The starting design is an antibody Fv that sits against the strands of a YugN-like family protein from Cohnella, with loops from both VH and VL in contact. All the structures and binding effects here are predicted by computation, and none is measured in a laboratory.

Target: MLLDNTGLNGMRSDLGHLDESGDKLGFVRWQWEYRRATYDLKLHDRTNGQDYFLRITTRAIEGKLENPDAILEVEAVYIGRATFPHGLDYESPIPQPILNAATQRTQDLKKLLS

Starting design: VH: QVQLQESGPGLVKPSETLSLTCTVSGFPVSEYNLHWVRQAPGKGLEWLGVIYPSGSTNYNTPFTSRLTISVDTSKNQFSLKLSSVTAADTAVYYCARESKSFLVHWGQGTLVTVSS VL: EIVLTQSPDFQSVTPKEKVTITCRASQSVRKFRHWYQQKPDQSPKLLIKHTSTLVSGIPSRFSGSGSGTDFTLTINSLEAEDAATYYCQQDLSYPDTFGQGTKLEIK

Computed backbone of the complex, before any changes:
Amino acid sequence: MLLDNTGLNGMRSDLGHLDESGDKLGFVRWQWEYRRATYDLKLHDRTNGQDYFLRITTRAIEGKLENPDAILEVEAVYIGRATFPHGLDYESPIPQPILNAATQRTQDLKKLLS
Amino acid sequence: QVQLQESGPGLVKPSETLSLTCTVSGFPVSEYNLHWVRQAPGKGLEWLGVIYPSGSTNYNTPFTSRLTISVDTSKNQFSLKLSSVTAADTAVYYCARESKSFLVHWGQGTLVTVSS
Amino acid sequence: EIVLTQSPDFQSVTPKEKVTITCRASQSVRKFRHWYQQKPDQSPKLLIKHTSTLVSGIPSRFSGSGSGTDFTLTINSLEAEDAATYYCQQDLSYPDTFGQGTKLEIK
Repeated sequence: MLLDNTGLNGMRSDLGHLDESGDKLGFVRWQWEYRRATYDLKLHDRTNGQDYFLRITTRAIEGKLENPDAILEVEAVYIGRATFPHGLDYESPIPQPILNAATQRTQDLKKLLS
Repeated sequence: QVQLQESGPGLVKPSETLSLTCTVSGFPVSEYNLHWVRQAPGKGLEWLGVIYPSGSTNYNTPFTSRLTISVDTSKNQFSLKLSSVTAADTAVYYCARESKSFLVHWGQGTLVTVSS
Repeated sequence: EIVLTQSPDFQSVTPKEKVTITCRASQSVRKFRHWYQQKPDQSPKLLIKHTSTLVSGIPSRFSGSGSGTDFTLTINSLEAEDAATYYCQQDLSYPDTFGQGTKLEIK
């Protein structure tokens, strides 16, 4: 599920600050491509026993992802049911408590990146 | 060298759609964040929106219902359409490209007048 | 939306003087703030990127500084060719926003 009203889309940060801010909120960075990184936060629904990931995708618009001074731009924000080992199911419904938690975490991150 | 040039009608009637094209050279339109910025006569700069390499867009809030930015990769162009124009949309319109993370490359601007 | 407020709106200055233009953001924009110069009938020209980095080809009399919500453009020893309108910009988050402009004129 795409979250397009978070205010994070197009937001910018250097890699060092984004890593620190994400870590404070429990995000883990993954790098699958040369100029792209994702920041994943696992959210657990105690009612259905399922895990969901809040995933923030980013693109390096200046510099390289081994350099803390690289500038990253947020491309998109997703929420989906976690699949083994690091995949997302974007088709399954997202419980409202999970959406509420994800919304709060996106706003917390936005504040830290400001 | 990197160049951008706006083109389109200089006069548009109220309630019609303003349509402009930015023709670019020296870079592929599909690889950069591409912007439209306007300036009403005697006024400051107003950011309209951006199109990303992915084809996604961000529009300035007052324009979200009227503005469309699109890319034509085969012609190496990107365009602006602003529907339902009024006299308040009279401005010089600029296309611009980010150089990594800054608006360094600007077109020379084209005046569009909205008048009966 | 992040609102940028410049000060002053207009300034009449004598050549060789030091000029300071300020920009206040409605919230922190960290280093993502830039300065543009625009002369009549011309496109804007980037002077300073990321608060304080001088763009290649821009004279060293231009400098930028700031932190948090406040940032400044300084012109040390103003020259006649510096008569123009100056805009601050932020691109931390969209929508990108510009200050209202500061017009400098030579006395």

Numbering runs sequentially along each chain. Antibody residues carry a VH or VL label, and unlabelled residues belong to the target.

The target's Arg12 forms salt bridges with VH Glu98 and VL Asp91, and hydrogen bonds with VH Ser101, VL Leu92 and VL Tyr94. On one side, VH meets Arg59, Glu62 and Glu73. On the other, VL covers Met11 and Ser13 and reaches Asp14 and His17.

## VL Ser93 to asparagine

The first variant puts asparagine in place of VL Ser93, a CDR-L3 residue resting on the target's Met11. The result is a predicted loss, so the starting design remains the template, the best design so far. The model cannot place the asparagine with confidence, which leaves the cause open.

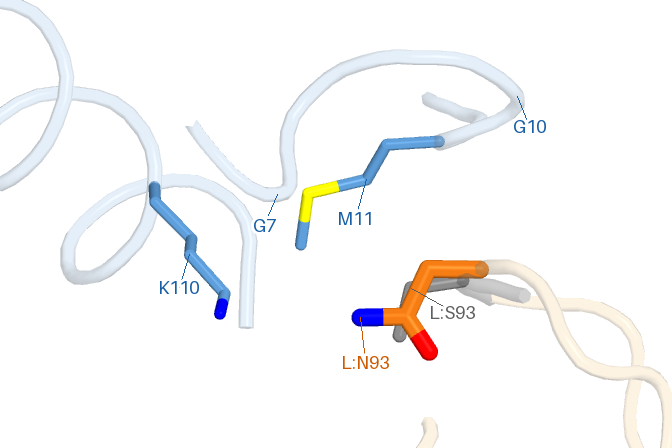
VL Ser93 (gray) and its asparagine replacement (orange), with target residues including Gly10 and Met11 in blue. Here and below, any dashes link polar atoms that lie close in one sampled model; the discussion ignores those that don't recur across predictions.

## VH Lys100 to alanine

In CDR-H3, VH Lys100 lies against Glu62. With alanine in its place, predicted binding is about the same, and the template keeps lysine. Alanine still touches Glu62, although VH Ser101 loses its hydrogen bond to that residue and VL Ser93 leaves Met11. The lysine's charge apparently adds little.

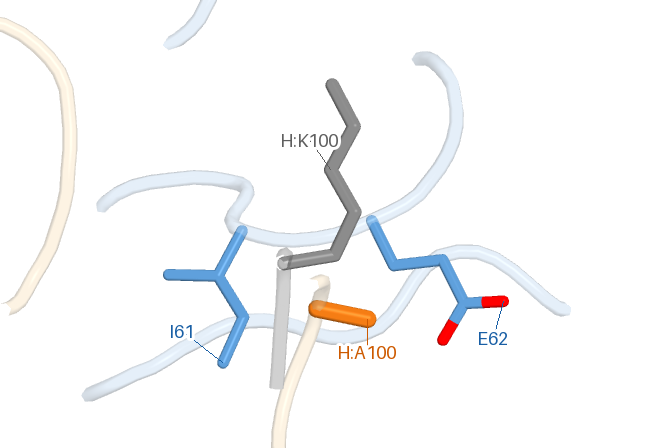
Alanine in place of VH Lys100, with the target's Ile61 and Glu62.

## VH Ser54 to asparagine

Next comes asparagine in place of VH Ser54, a CDR-H2 residue with no consistent target contact. This is predicted to strengthen binding, and the variant becomes the template. The asparagine only grazes Glu75. Its longer polar side chain may suit the rim of the interface, but so faint a contact hardly explains the gain.

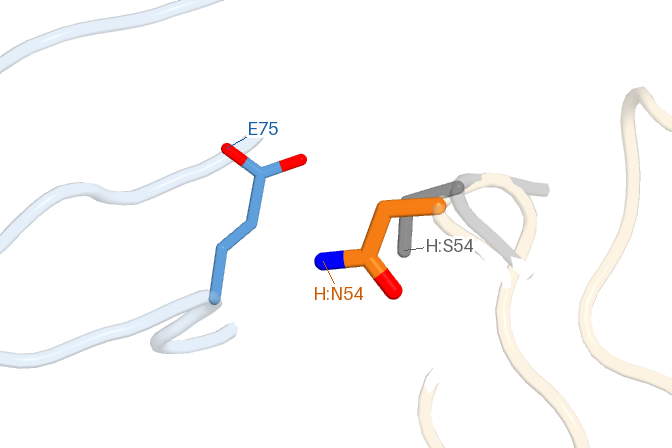
Asparagine in place of VH Ser54, with the target's Glu75.

## VL Tyr94 to serine

VL Tyr94, in CDR-L3, leans on Gly10 and hydrogen bonds to Arg12. Serine in its place brings a predicted gain and joins VH Asn54 in the template. The serine makes neither old contact and just brushes Asn9. Perhaps the bulky ring costs more to accommodate than its contacts repay, though the contacts themselves do not show this.

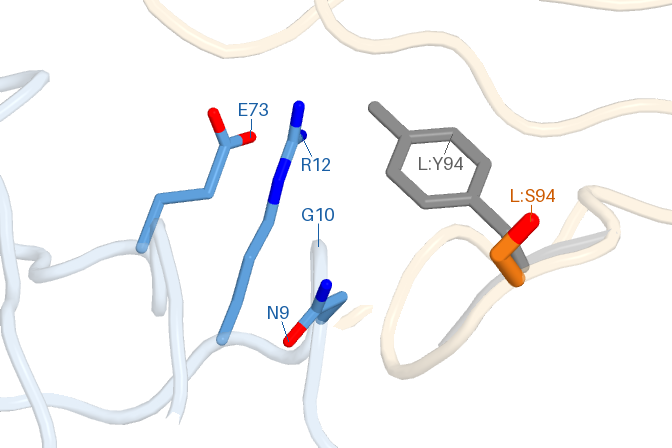
Serine in place of VL Tyr94, with the target's Asn9, Gly10, Arg12 and Glu73.

## VH Asn58 to arginine

In the updated template, VH Asn58 of CDR-H2 hydrogen bonds to the backbone of Asn9, in a target loop. A variant with arginine here is predicted to bind more weakly. Arginine merely skims Asp4 and Asn9, while VH Tyr52 comes off Gly10 and VL Ser93 off Met11. It is probably too long to reproduce the short link to the backbone.

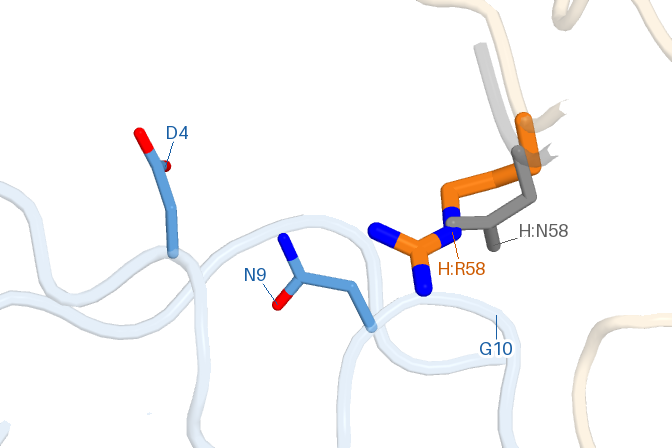
Arginine in place of VH Asn58, with the target's Asp4, Asn9 and Gly10.

## VH Asn33 to serine

This mutation puts serine in place of VH Asn33, the CDR-H1 residue that hydrogen bonds to both Arg59 and Glu73. It is predicted to weaken binding. Serine holds on to Arg59 alone. An amide can donate and accept hydrogen bonds through separate atoms, which likely lets asparagine span two oppositely charged partners better than a short hydroxyl can.

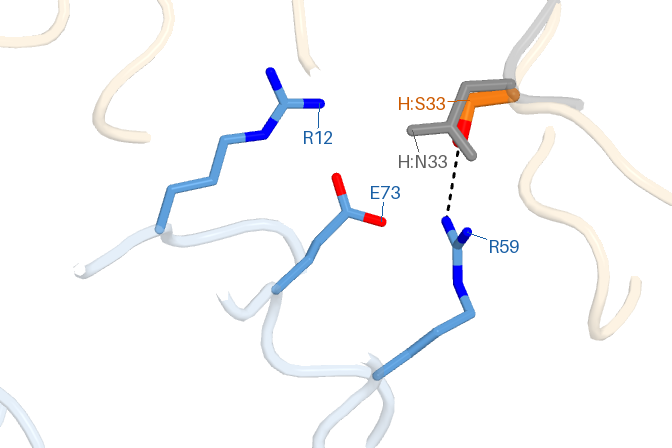
Serine in place of VH Asn33, with the target's Arg12, Arg59 and Glu73.

## VH Tyr52 to leucine

The template's VH Tyr52, in CDR-H2, rests against Gly10 and Glu73. Leucine in its place gives a predicted loss. It settles against Glu75 instead, and the bond from VH Asn58 to Asn9 disappears. A branched side chain seems a poor substitute for a flat ring on this stretch of strand.

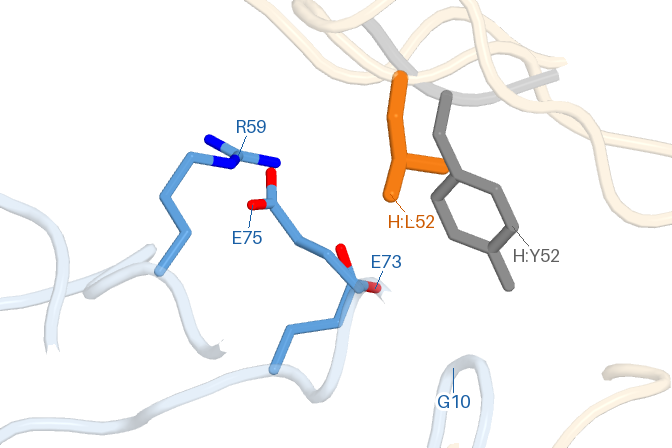
Leucine in place of VH Tyr52, with the target's Gly10, Arg59, Glu73 and Glu75.

## VH Lys100 to glutamine

Here glutamine stands in place of VH Lys100, next to Glu62. Predicted binding is essentially unchanged, and the template stays as it is. Glutamine touches Glu62 just as lysine and alanine do, suggesting that this contact needs neither a positive charge nor a long side chain.

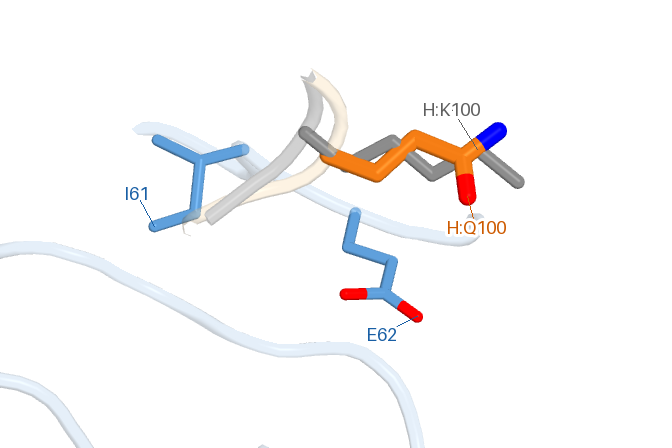
Glutamine in place of VH Lys100, with the target's Ile61 and Glu62.

## VH Asn58 to tyrosine

Tyrosine in place of VH Asn58, the partner of the Asn9 backbone, is predicted to weaken binding. The ring finds no lasting contact. In CDR-H3, VH Lys100 leaves Glu62, and VH Ser101 loses both Ile61 and its backbone hydrogen bond to Arg12. VL Lys49 gains a salt bridge to Glu62, apparently too little to offset what looks like a shifted interface.

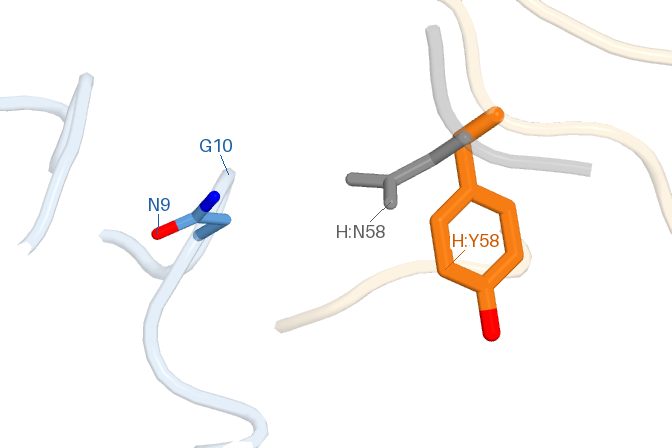
Tyrosine in place of VH Asn58, with the target's Asn9 and Gly10.

## VH Tyr52 to lysine

This variant has lysine in place of VH Tyr52, whose ring contacts Gly10 and Glu73. It is predicted to bind more weakly. Lysine makes only glancing contact with either residue, even though its charge complements Glu73. As with leucine, the likely cost is the missing aromatic surface.

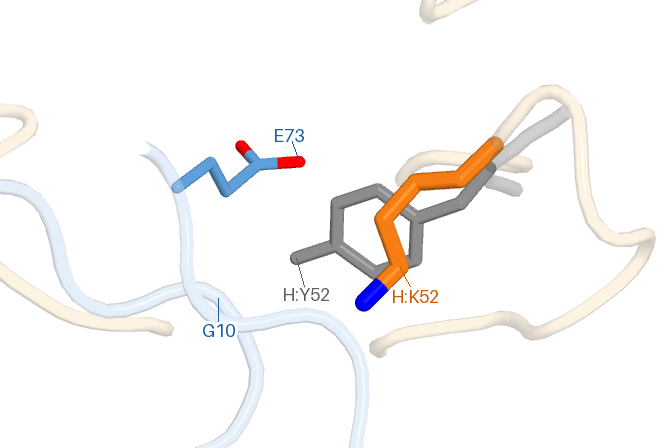
Lysine in place of VH Tyr52, with the target's Gly10 and Glu73.

## VL Arg30 to serine

From CDR-L1, VL Arg30 forms a salt bridge with Asp14 and lies against His17, on a helix, and the terminal Ser114. Putting serine in its place leads to a predicted loss. Serine has no stable hold on the target, presumably because it lacks both the reach and the charge.

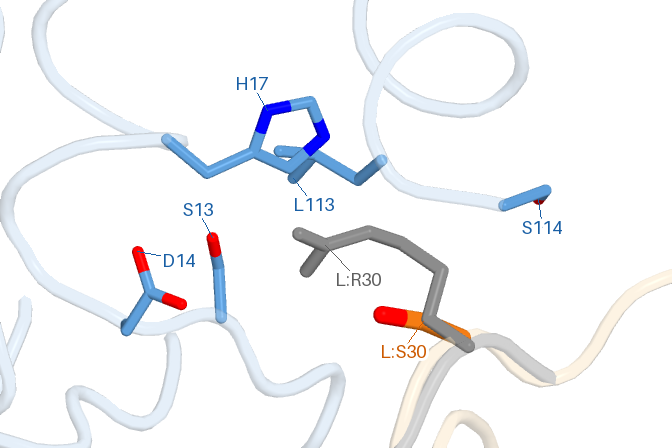
Serine in place of VL Arg30, with target residues including Asp14, His17 and Ser114.

## VH Glu98 to tyrosine

VH Glu98, in CDR-H3, pairs with Arg12 but also sits near the like charge of Glu73. Tyrosine in its place produces a large predicted loss. The ring lies against Arg12 with no salt bridge. VH Lys100 loses Glu62, and VH Ser101 loses Arg12 and Ile61, while VL Lys49 picks up a salt bridge to Glu62. Pairing with Arg12 seems to be worth much more than relief from any repulsion.

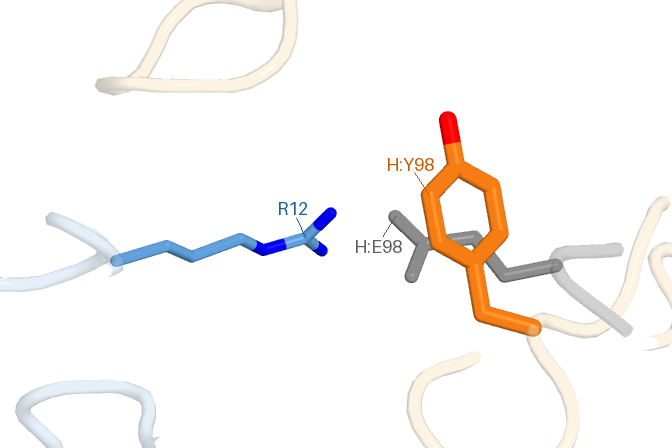
Tyrosine in place of VH Glu98, with the target's Arg12.

## VH Ser101 to arginine

Arginine goes in place of VH Ser101, which makes a backbone hydrogen bond to Arg12, touches Ile61 and hydrogen bonds to Glu62. The variant is predicted to bind far more weakly. The arginine keeps no regular contact with the target. A snug site probably cannot fit so large a residue, and a positive charge near Arg12 may add to the trouble.

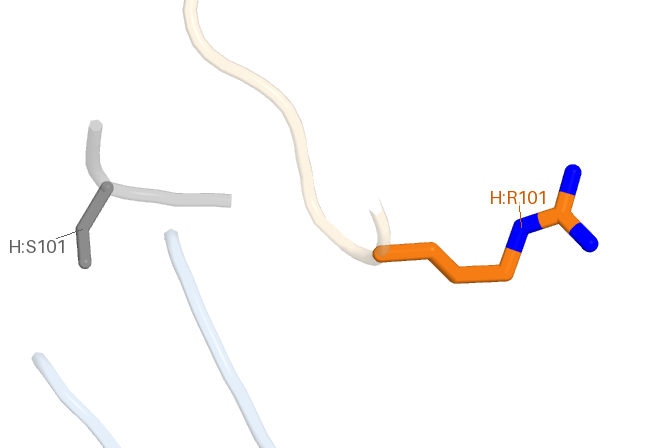
Arginine in place of VH Ser101, with the template laid onto the new pose and no target residue near enough to draw.

## VL Asp91 to tryptophan

In CDR-L3, VL Asp91 sits against Arg12 and forms a salt bridge with it. Tryptophan in its place is predicted to weaken binding greatly. It still contacts Arg12 and makes a backbone hydrogen bond to it. VL Asp96 now pairs with Arg12 and VL His50 bonds to Glu62, but VH Tyr52 loses Gly10 and VH Ser101 loses its bond to Arg12. The new contacts apparently cannot replace a compact, well-placed acid.

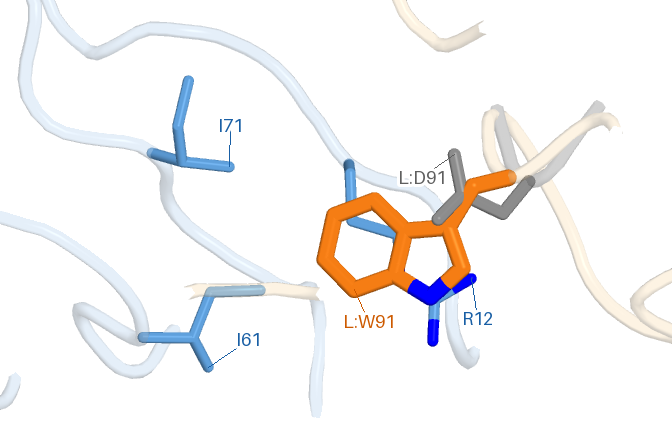
Tryptophan in place of VL Asp91, with the target's Arg12, Ile61 and Ile71.

## VH Asn58 to lysine

This mutation puts lysine in place of VH Asn58, which bonds to the Asn9 backbone. The predicted loss is large. Lysine rests on Asn9 without the hydrogen bond, and VL Ser93 slips off Met11. Arginine and tyrosine lose the same bond, which points to its importance, but the contacts do not explain why lysine fares so poorly.

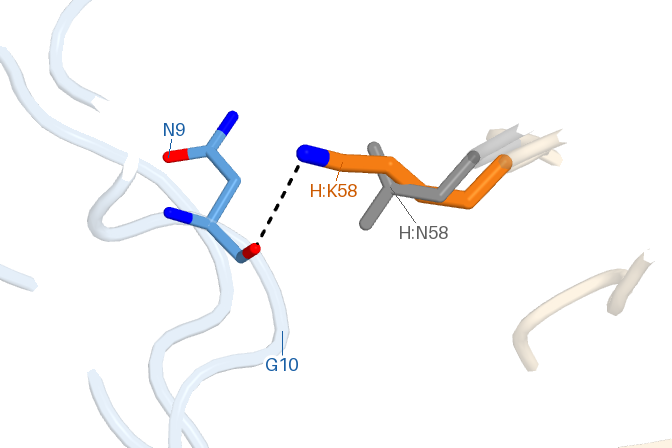
Lysine in place of VH Asn58, with the target's Asn9 and Gly10.

## VL Arg30 to histidine

With histidine in place of VL Arg30, the contact for Asp14, His17 and Ser114, the Fv is predicted to bind more weakly. Histidine makes only a hydrogen bond to the Ser114 backbone. Shorter than arginine and mostly neutral, it probably shares serine's inability to form the Asp14 salt bridge.

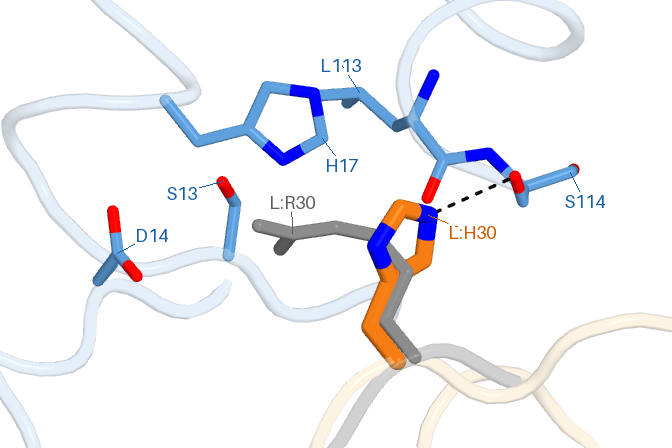
Histidine in place of VL Arg30, with target residues including Asp14, His17 and Ser114.

## VH Pro53 to glutamate

VH Pro53, in CDR-H2, sits against Arg59. Glutamate in its place gives a predicted loss. It keeps that contact and adds salt bridges to Arg35, Arg36 and Arg59, so the contacts do not account for the outcome. Proline may help hold the loop in shape, and exposed salt bridges often repay little of the cost of shedding water.

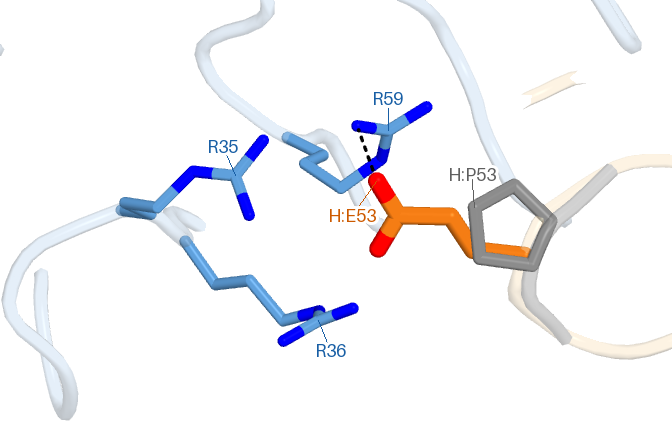
Glutamate in place of VH Pro53, with the target's Arg35, Arg36 and Arg59.

## The best design and what the target wants

The best design of the series: VH: QVQLQESGPGLVKPSETLSLTCTVSGFPVSEYNLHWVRQAPGKGLEWLGVIYPNGSTNYNTPFTSRLTISVDTSKNQFSLKLSSVTAADTAVYYCARESKSFLVHWGQGTLVTVSS VL: EIVLTQSPDFQSVTPKEKVTITCRASQSVRKFRHWYQQKPDQSPKLLIKHTSTLVSGIPSRFSGSGSGTDFTLTINSLEAEDAATYYCQQDLSSPDTFGQGTKLEIK

It carries asparagine in place of VH Ser54 and serine in place of VL Tyr94. It is predicted to bind far more tightly than the starting design, with moderate confidence in the modelled interface.

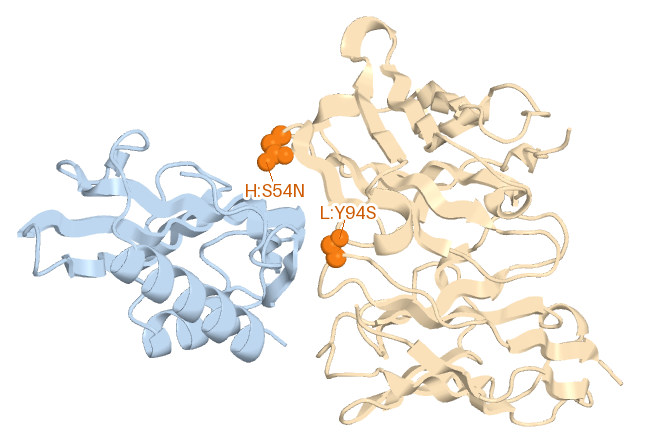
The whole final complex, with the target in pale blue, the Fv in pale orange, and the side chains of VH Asn54 and VL Ser94 as orange spheres.

The predictions favor a binder built around the target's Arg12. That means acids at VH 98 and VL 91 to pair with it, and a small serine at VH 101 alongside. Bulky replacements at these positions all bring large predicted losses. VL Phe32 and VL Leu92 also contact Arg12, though neither is varied here.

Around that core, the models prefer asparagine at VH 33 to bridge Arg59 and Glu73, and asparagine at VH 58 to bond to the Asn9 backbone. They favor an aromatic ring at VH 52, proline at VH 53, a long positive side chain at VL 30 for Asp14, and serine over asparagine at VL 93. At the rim, asparagine at VH 54 and serine at VL 94 are preferred despite making little contact, while VH 100 accepts lysine, alanine or glutamine.

The predictions argue against crowding Arg12, putting long or bulky residues at VH 58, or adding a charge simply because an opposite one lies nearby.